# Substitutions in an antibody Fv against a DUF4440 protein

The target was a DUF4440 domain-containing protein from Rhodothermales.

Target sequence: MLCAGTAGSAPSLAASPEHGEVKERVAPRDTAEAAVRGAIEALFDGMRAGDASAVREAFHDDARLFTATADSLRSGNIESFAEAVGSPRDQVWDERTYEVTVDIDGPMASAWVPYAFYLGDELSHCGVNAVQLVKGNGQWKILQLVDTRRTECDLPDSVTSPDGE

Starting Fv, numbered sequentially along each chain: VH: EVQLVESGGGVVQPGGSLRLSCAASGFSFFFYLISWIRQAPGKGLEWVSGIDVEFDETYYRDSVKGRFTISRDNSRKTLYLQMNSLRAEDTAVYYCARVKIVGIDWHEIDYWGQGTTVTVSS VL: DIVMTQTPLSLPVTPGEPASISCRSNQDLSNSDGKNYLEWYLQKPGQSPRLLIYKLSNRFSGVPDRFSGSGAGTDFTLRISRVEAEDVGVYYCMQSLQEPLTFGQGTKVDIK

A model of the two together, with the target as the first chain:
């Protein structure tokens, strides 16, 4: 959020670099929402790339990972997951998302992320990721991710075709 | 192609030990429950042990608890079964098998290895 | 443990004719999702077992449509509508509802 302090150096000063008409950017919420969505996609892009460092960087140091079931809550291990992402593997780990909604309140965000998870071209399962994020030092990090999993999926075309066709 | 390849079988006296290995390829090992299932000569199938790799949870049939230890090496995509205090009734072909798991629900066994033979005899 | 009982234990068949195998459990195999956690496997001579039917009636990939599963609760049936020579082997039912996974004793299907 760059709104604070903006007017200080410039109002009566030479415009710095930019030419031209500077369109006032749309409300910080639109920019913040894009950043939150990007932080979530960075995790899934890291998974697709087999990039353990990208997966670790997507999470806050205090983050937690869970799978919720009807009868219990299973605790995941982020370091074990990141190591697995970075290990040699035979298939791309492809989390495809749809109809993502994001709510933002200052340095905190919550996202509802319906998904279909593919191992290569084979659908493994679907569900929803419920994601909480916090912003620190200009970066959004996932503080908690809780997913559900099921094998019977009713999915839009955007996530059932290769490459989201 | 999904493959599970067992090794480490052999002949051992009662009270002895063996370590079985199962090398997995062609699938994402991390997201499955991988099991050992055995078949004594001329007999049916018996589930022995399993590990939910993602959540690092291990399971054992009562008759092998305390004697058998299942483990894995994720970087090598390899499952192990350390069998101690072996008995004549442990004589069997041991299959490595992939069990589909969603949440906590165990589902079908969809792929099996070719098996490795363990013989416990005096 | 859930006990699975198969009948018959031996089933001689004539190619081209139908065959049925019965499996009974000592507990209801339905789960809260309304599905029956019952699978069928075939172990051909000299081979490992292979999945045929999962969750009562779903054929696994590559399984011919002459194989079908049915039943509910504690009583289950595998049917082969027209037996072929390649169908020889030992058929097992299995429950996947709870640990430990347990199998029936097997039904040996032979051509005769």
């Amino acid at each position: 959020m760059l709104c604070a302090g903006t007017a200080g150096s410039a109002p009566s000063l030479a415009a710095s670099p930019e030419h031209g008409e500077v369109k006032e950017r749309v409300a910080p919420r639109d920019t913040a929402e894009a950043a939150v969505r990007g932080a979530i996609e960075a995790l899934f892009d890291g998974m697709r790339a087999g990039d353990a460092s990208a997966v670790r960087e997507a999470f806050h140091d205090d983050a937690r990972l869970f799978t919720a079931t009807a009868d219990s809550l299973r605790s995941g291990n982020i370091e074990s997951f990141a190591e697995a992402v970075g290990s040699p593997r035979d298939q791309v780990w492809d989390e495809r998302t749809y109809e993502v909604t994001v709510d933002i309140d200052g340095p905190m965000a919550s996202a509802w992320v319906p998904y279909a998870f593919y191992l290569g071209d084979e659908l493994s399962h679907c569900g929803v990721n419920a994601v909480q994020l916090v912003k620190g030092n200009g970066q959004w990090k996932i503080l908690q991710l809780v997913d559900t999993r099921r094998t019977e999926c009713d999915l839009p075309d955007s996530v059932t075709s290769p490459d989201g066709e | 192609e999904v493959q599970l390849v067992e090794s480490g079988g052999g002949v051992v006296q009662p009270g002895g030990s063996l370590r079985l290995s199962c090398a997995a390829s062609g699938f994402s090992f991390f997201f499955y429950l991988i099991s050992w299932i055995r078949q004594a000569p001329g007999k049916g199938l018996e589930w022995v042990s399993g590990i939910d790799v993602e959540f690092d949870e291990t399971y054992y049939r009562d008759s092998v608890k305390g004697r058998f230890t299942i483990s894995r090496d994720n970087s090598r995509k390899t499952l192990y079964l350390q069998m101690n205090s072996l008995r004549a009734e442990d004589t069997a072909v041991y299959y490595c098998a992939r069990v589909k798991i969603v949440g906590i629900d165990w589902h079908e066994i969809d792929y099996w290895g070719q098996g490795t033979t363990v013989t416990v005899s005096s | 443990d859930i006990v699975m009982t198969q009948t018959p234990l031996s089933l001689p068949v004539t190619p081209g004719e139908p065959a049925s195998i019965s499996c009974r459990s000592n507990q209801d195999l339905s789960n809260s999702d309304g599905k029956n956690y019952l699978e069928w496997y075939l172990q051909k001579p000299g081979q490992s077992p292979r999945l045929l039917i999962y969750k009562l009636s779903n054929r696994f990939s590559g399984v011919p449509d002459r194989f079908s599963g049915s039943g509910a609760g504690t009583d289950f049936t595998l049917r082969i509508s027209r037996v072929e020579a390649e169908d020889v082997g030992v058929y097992y039912c299995m429950q996947s509802l709870q640990e430990p996974l347990t199998f029936g004793q097997g039904t040996k299907v032979d051509i005769k």

All structures and binding effects described here came from computation, not measurement.

## Step 1: VL D33E

According to the prediction, VL D33E left the binder no better or worse at holding the target. Neither aspartate nor the longer glutamate made a steady target contact from this CDR-L1 position. The starting Fv remained the reference, the best design so far.

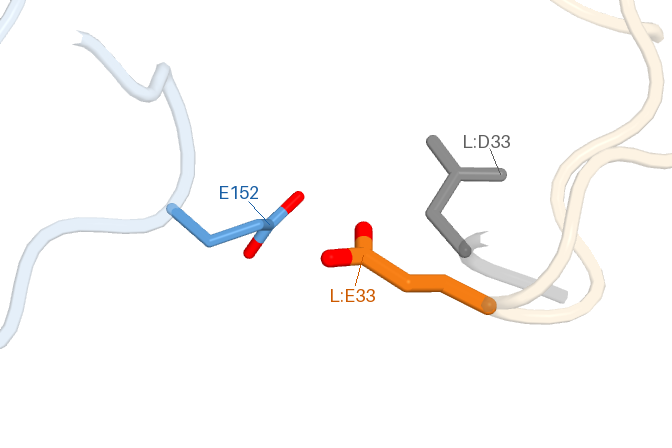
VL D33E and target E152, with the old side chain in gray, the new one in orange and the target in blue. In every panel, a dashed line is a polar contact in that particular model; the description keeps to bonds found in a majority of the models.

## Step 2: VH S28Q + F55Y

Grafting VH S28Q + F55Y onto the reference greatly loosened its predicted grip. In CDR-H1, glutamine, like serine, contacted target Q91, W93 and L119. In CDR-H2, F55 had rested against target T67, R74, S75 and G76. Tyrosine added hydrogen bonds to target T67 and R149 but lost S75 and G76. Accommodating its hydroxyl may have displaced the ring, although neither substitution was tested alone. Both were dropped.

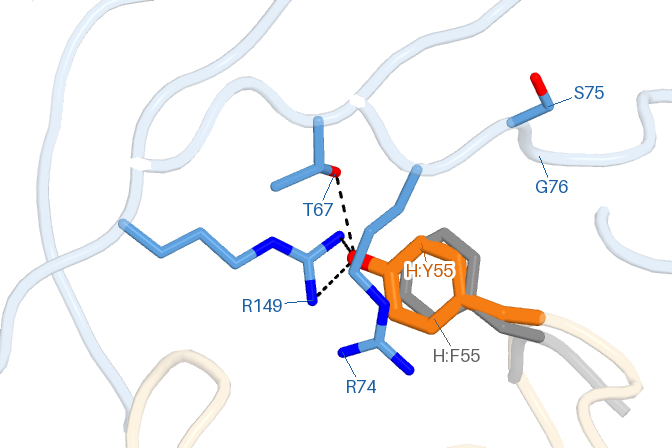
VH F55Y with target T67, R74, S75, G76 and R149.

## Step 3: VH V102I

With VH V102I, the predicted interface was about as good as the reference's. Valine in CDR-H3 lay against target R149, R150 and T151, and isoleucine, one carbon larger, also reached H125. The extra contact brought no evident benefit, and valine stayed.

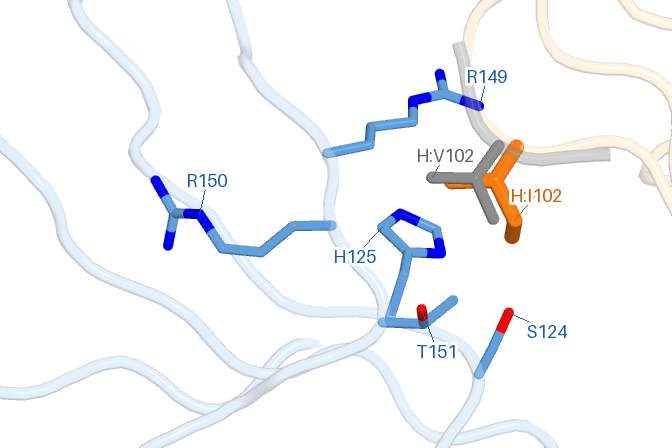
VH V102I with target S124, H125, R149, R150 and T151.

## Step 4: VH G103D

The computed binding outlook for VH G103D was neutral. The backbone of this CDR-H3 glycine had hydrogen-bonded to target R74, whereas aspartate only grazed target R149, R150 and T151. It formed no salt bridge despite the nearby arginines, and glycine was retained.

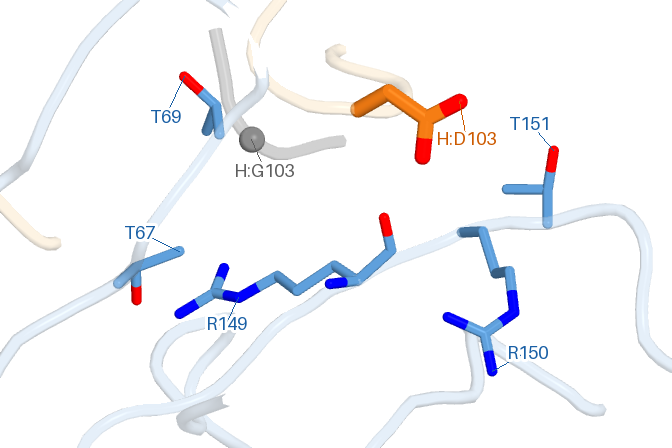
VH G103D with target T67, T69, R149, R150 and T151.

## Step 5: VH D105Y

For binding to the target, VH D105Y was predicted to be beneficial. Neither residue held a steady target contact at this CDR-H3 position. The pose shifted, however, and CDR-H1 lost the backbone hydrogen bonds from VH G26 and F27 to target D90 and from VH S28 to target Q91. These contacts did not explain the gain, though exchanging a charge for an aromatic ring may have altered how the loop settled. This variant became the reference.

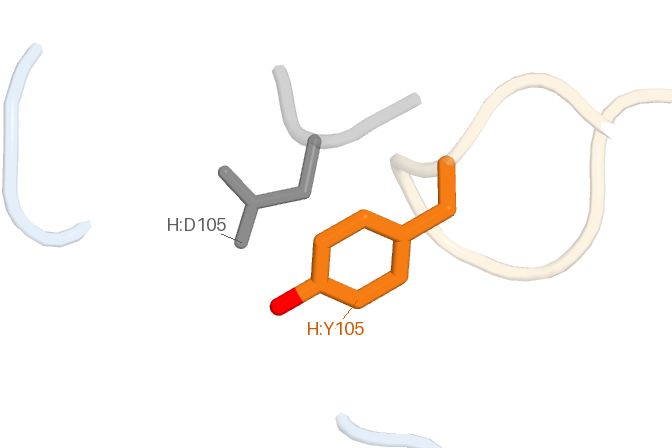
VH D105Y, with no target residue close enough to be drawn.

## Step 6: VL Y37R

In the prediction, the binder held the target about equally well with VL Y37R. Neither tyrosine nor arginine engaged the target steadily from this CDR-L1 site. Elsewhere, VH S28 gained a backbone hydrogen bond with target P88, VH K77 a hydrogen bond to target S87, and VH R98 a salt bridge with target D90. These additions gave no net advantage, and the reference stood.

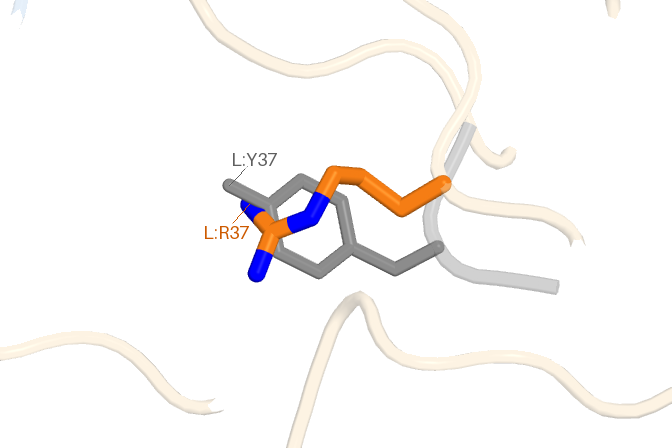
VL Y37R, with no target residue near enough to show.

## Step 7: VH S28N + F31L

Adding VH S28N + F31L to the reference improved its modelled grip. In the shifted pose, VH S28 had only leaned on target W93. Asparagine kept that contact and added a hydrogen bond to the backbone of target A84, a natural partner for a side-chain amide. Further along CDR-H1, leucine preserved phenylalanine's hydrophobic contacts with target W93 and L119 while giving up F117.

The new bond, a better fit of the smaller leucine, or both could have been responsible. The pair was carried forward with VH D105Y as the new reference.

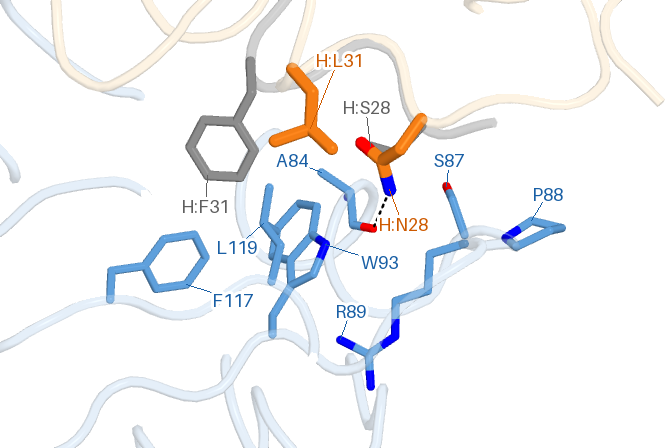
VH S28N + F31L with target A84, S87, P88, R89, W93, F117 and L119.

## Step 8: VH F30I + F55S

The predicted interface for VH F30I + F55S was far worse than the reference's. In CDR-H1, F30 had covered target S80, F81 and A84, while F55 in CDR-H2 covered target T67, R74 and S75. The variant could not be placed reliably on the target, so its contacts were unknown. Removing both rings probably cost packing that the smaller side chains could not replace, but the share of each was unresolved. Both phenylalanines stayed.

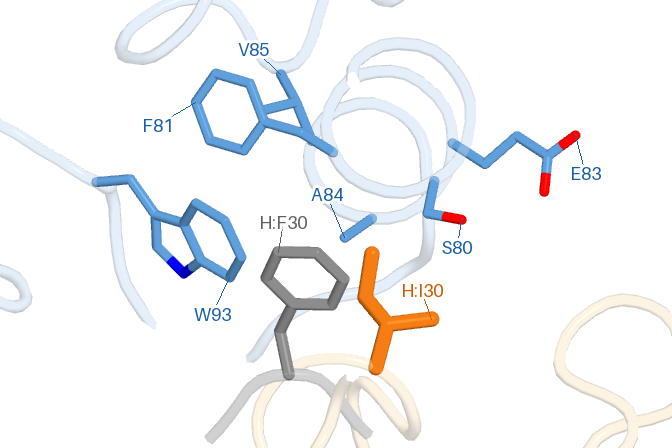
VH F30I laid onto the earlier design's pose, with target S80, F81, E83, A84, V85 and W93.

## Step 9: VH E54W

VH E54W had a strongly negative computed binding outlook. The CDR-H2 glutamate had formed a salt bridge with target R149. Tryptophan instead settled against target F81 and A84, and VH F30 lost its contacts with target S80 and F81. The bulky indole thus appeared both to sacrifice a charge pair and to crowd out a neighbouring ring. It was not kept.

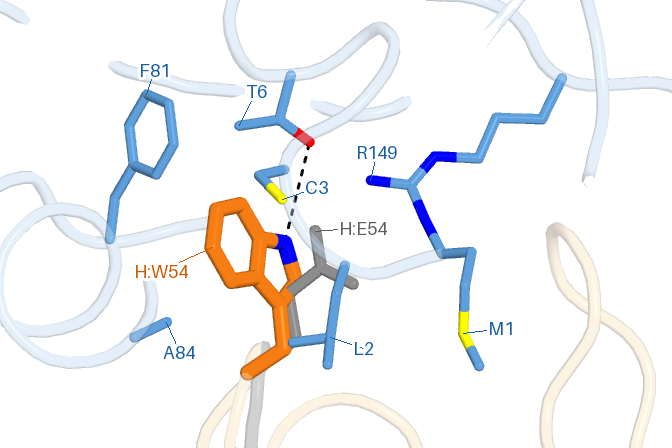
VH E54W with target residues including F81, A84 and R149.

## Step 10: VH N28Y + VL D33S

VH N28Y + VL D33S was detrimental to predicted binding. Tyrosine lay along target E83, A84 and S87, giving up asparagine's hydrogen bond to A84 and its contact with W93. VL D33 had only brushed target T151, while serine sat against target E152. The lost asparagine contacts were a plausible cause, though the serine could not be excluded. The reference was unchanged.

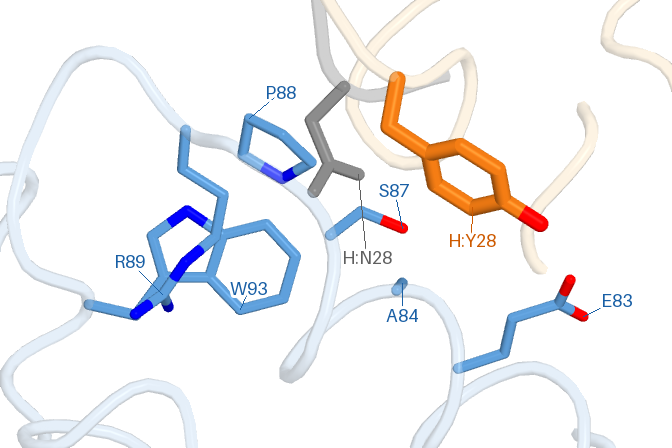
VH N28Y with target E83, A84, S87, P88, R89 and W93.

## Step 11: VH D52N + V102I

According to the prediction, VH D52N + V102I made little difference to the binder's hold. Replacing the CDR-H2 acid with an amide reduced a salt bridge with target R74 to a glancing contact. At VH 102, valine and isoleucine both met target S124. VH E57 also paired with target R74 in the reference, which may have made VH D52 dispensable. Neither substitution was adopted.

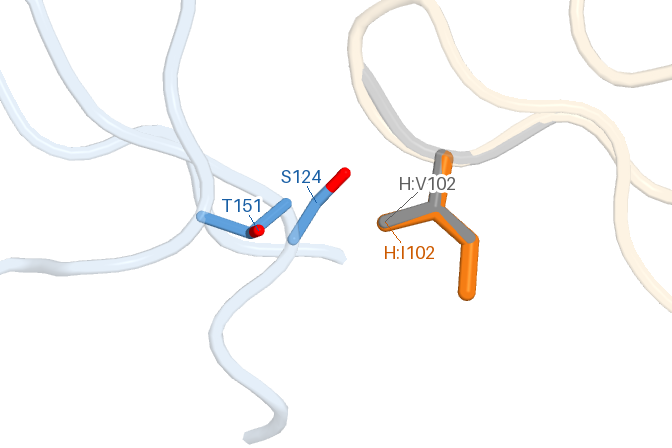
VH V102I with target S124 and T151.

## Step 12: VL S32T + D33G

Grafting VL S32T + D33G onto the reference left its expected grip essentially unchanged. Threonine, like serine, only skimmed target E152. Glycine exchanged aspartate's faint contact with target T151 for a backbone hydrogen bond to target E152. This stretch of CDR-L1 appeared peripheral, and the pair was set aside.

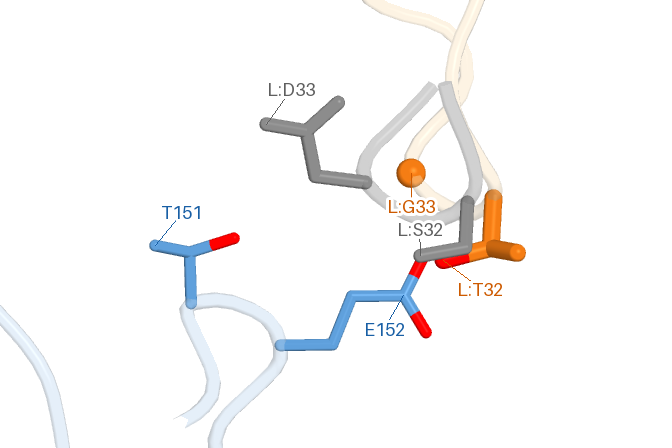
VL S32T + D33G with target T151 and E152.

## Step 13: VH N28L + E54L

With VH N28L + E54L, the computed interface fell far below the reference's. No dependable pose emerged. Leucine side chains could supply neither the hydrogen bond from VH N28 to target A84 nor the salt bridge from VH E54 to target R149. The result fitted a need for polar groups at one or both positions, and the pair was discarded.

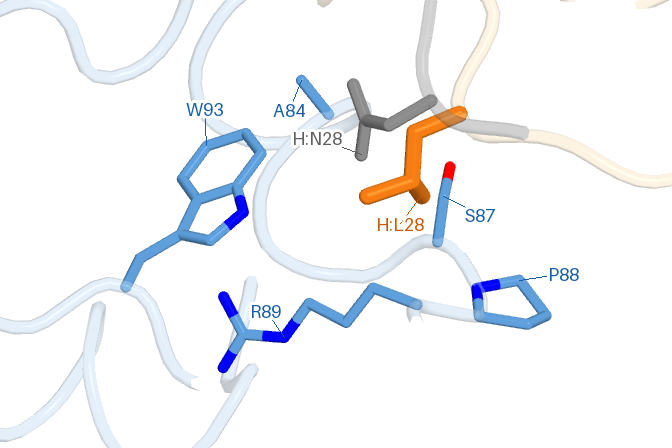
VH N28L with target A84, S87, P88, R89 and W93.

## Step 14: VL P100S

The predicted binding outlook for VL P100S was neutral. Neither residue made a lasting target contact from CDR-L3. The backbone hydrogen bond from VH G103 to target R149 disappeared without evident cost, suggesting that it contributed little. Proline was retained.

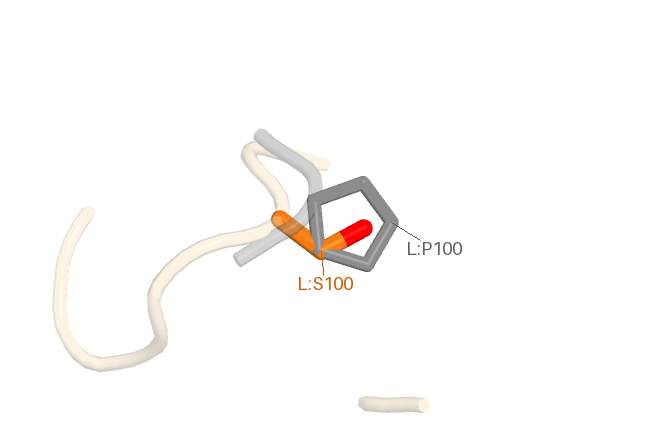
VL P100S, with no target residue within drawing range.

## The final design and what the target favored

The best design overall carried VH S28N + F31L + D105Y and was predicted to bind better than the starting Fv, with a confidently modelled interface.

Final sequence: VH: EVQLVESGGGVVQPGGSLRLSCAASGFNFFLYLISWIRQAPGKGLEWVSGIDVEFDETYYRDSVKGRFTISRDNSRKTLYLQMNSLRAEDTAVYYCARVKIVGIYWHEIDYWGQGTTVTVSS VL: DIVMTQTPLSLPVTPGEPASISCRSNQDLSNSDGKNYLEWYLQKPGQSPRLLIYKLSNRFSGVPDRFSGSGAGTDFTLRISRVEAEDVGVYYCMQSLQEPLTFGQGTKVDIK

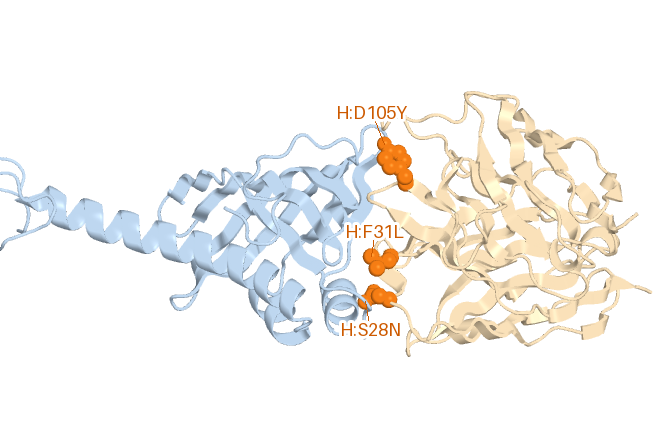
The whole final complex, with the target in pale blue, the binder in pale orange and the side chains that differ from the start as orange spheres.

The predictions favored an interface carried by VH. In CDR-H1, the preferred combination was a small amide at 28 bonding to the backbone of target A84, an aromatic ring at 30 against target S80, F81 and A84, and leucine at 31 against target W93 and L119. In CDR-H2, it was an acid at 54 facing target R149 and phenylalanine at 55 over target T67, R74 and S75. Of these positions, only 54 was tested alone.

VH D52 and E57 paired with target R74, although the charge at 52 seemed optional, and VH framework R76 paired with target E83. In CDR-H3, V102 met target S124 and I104 met target T69 and R149. Tyrosine was favored over aspartate at VH 105 and lay against target T151 in the final model.

The predictions argued against tryptophan at VH 54, and against the pairs that replaced VH F55 or put glutamine, tyrosine or leucine at VH 28. Substitutions confined to VL made little predicted difference, and extra hydrogen bonds alone were no reliable sign of a better design.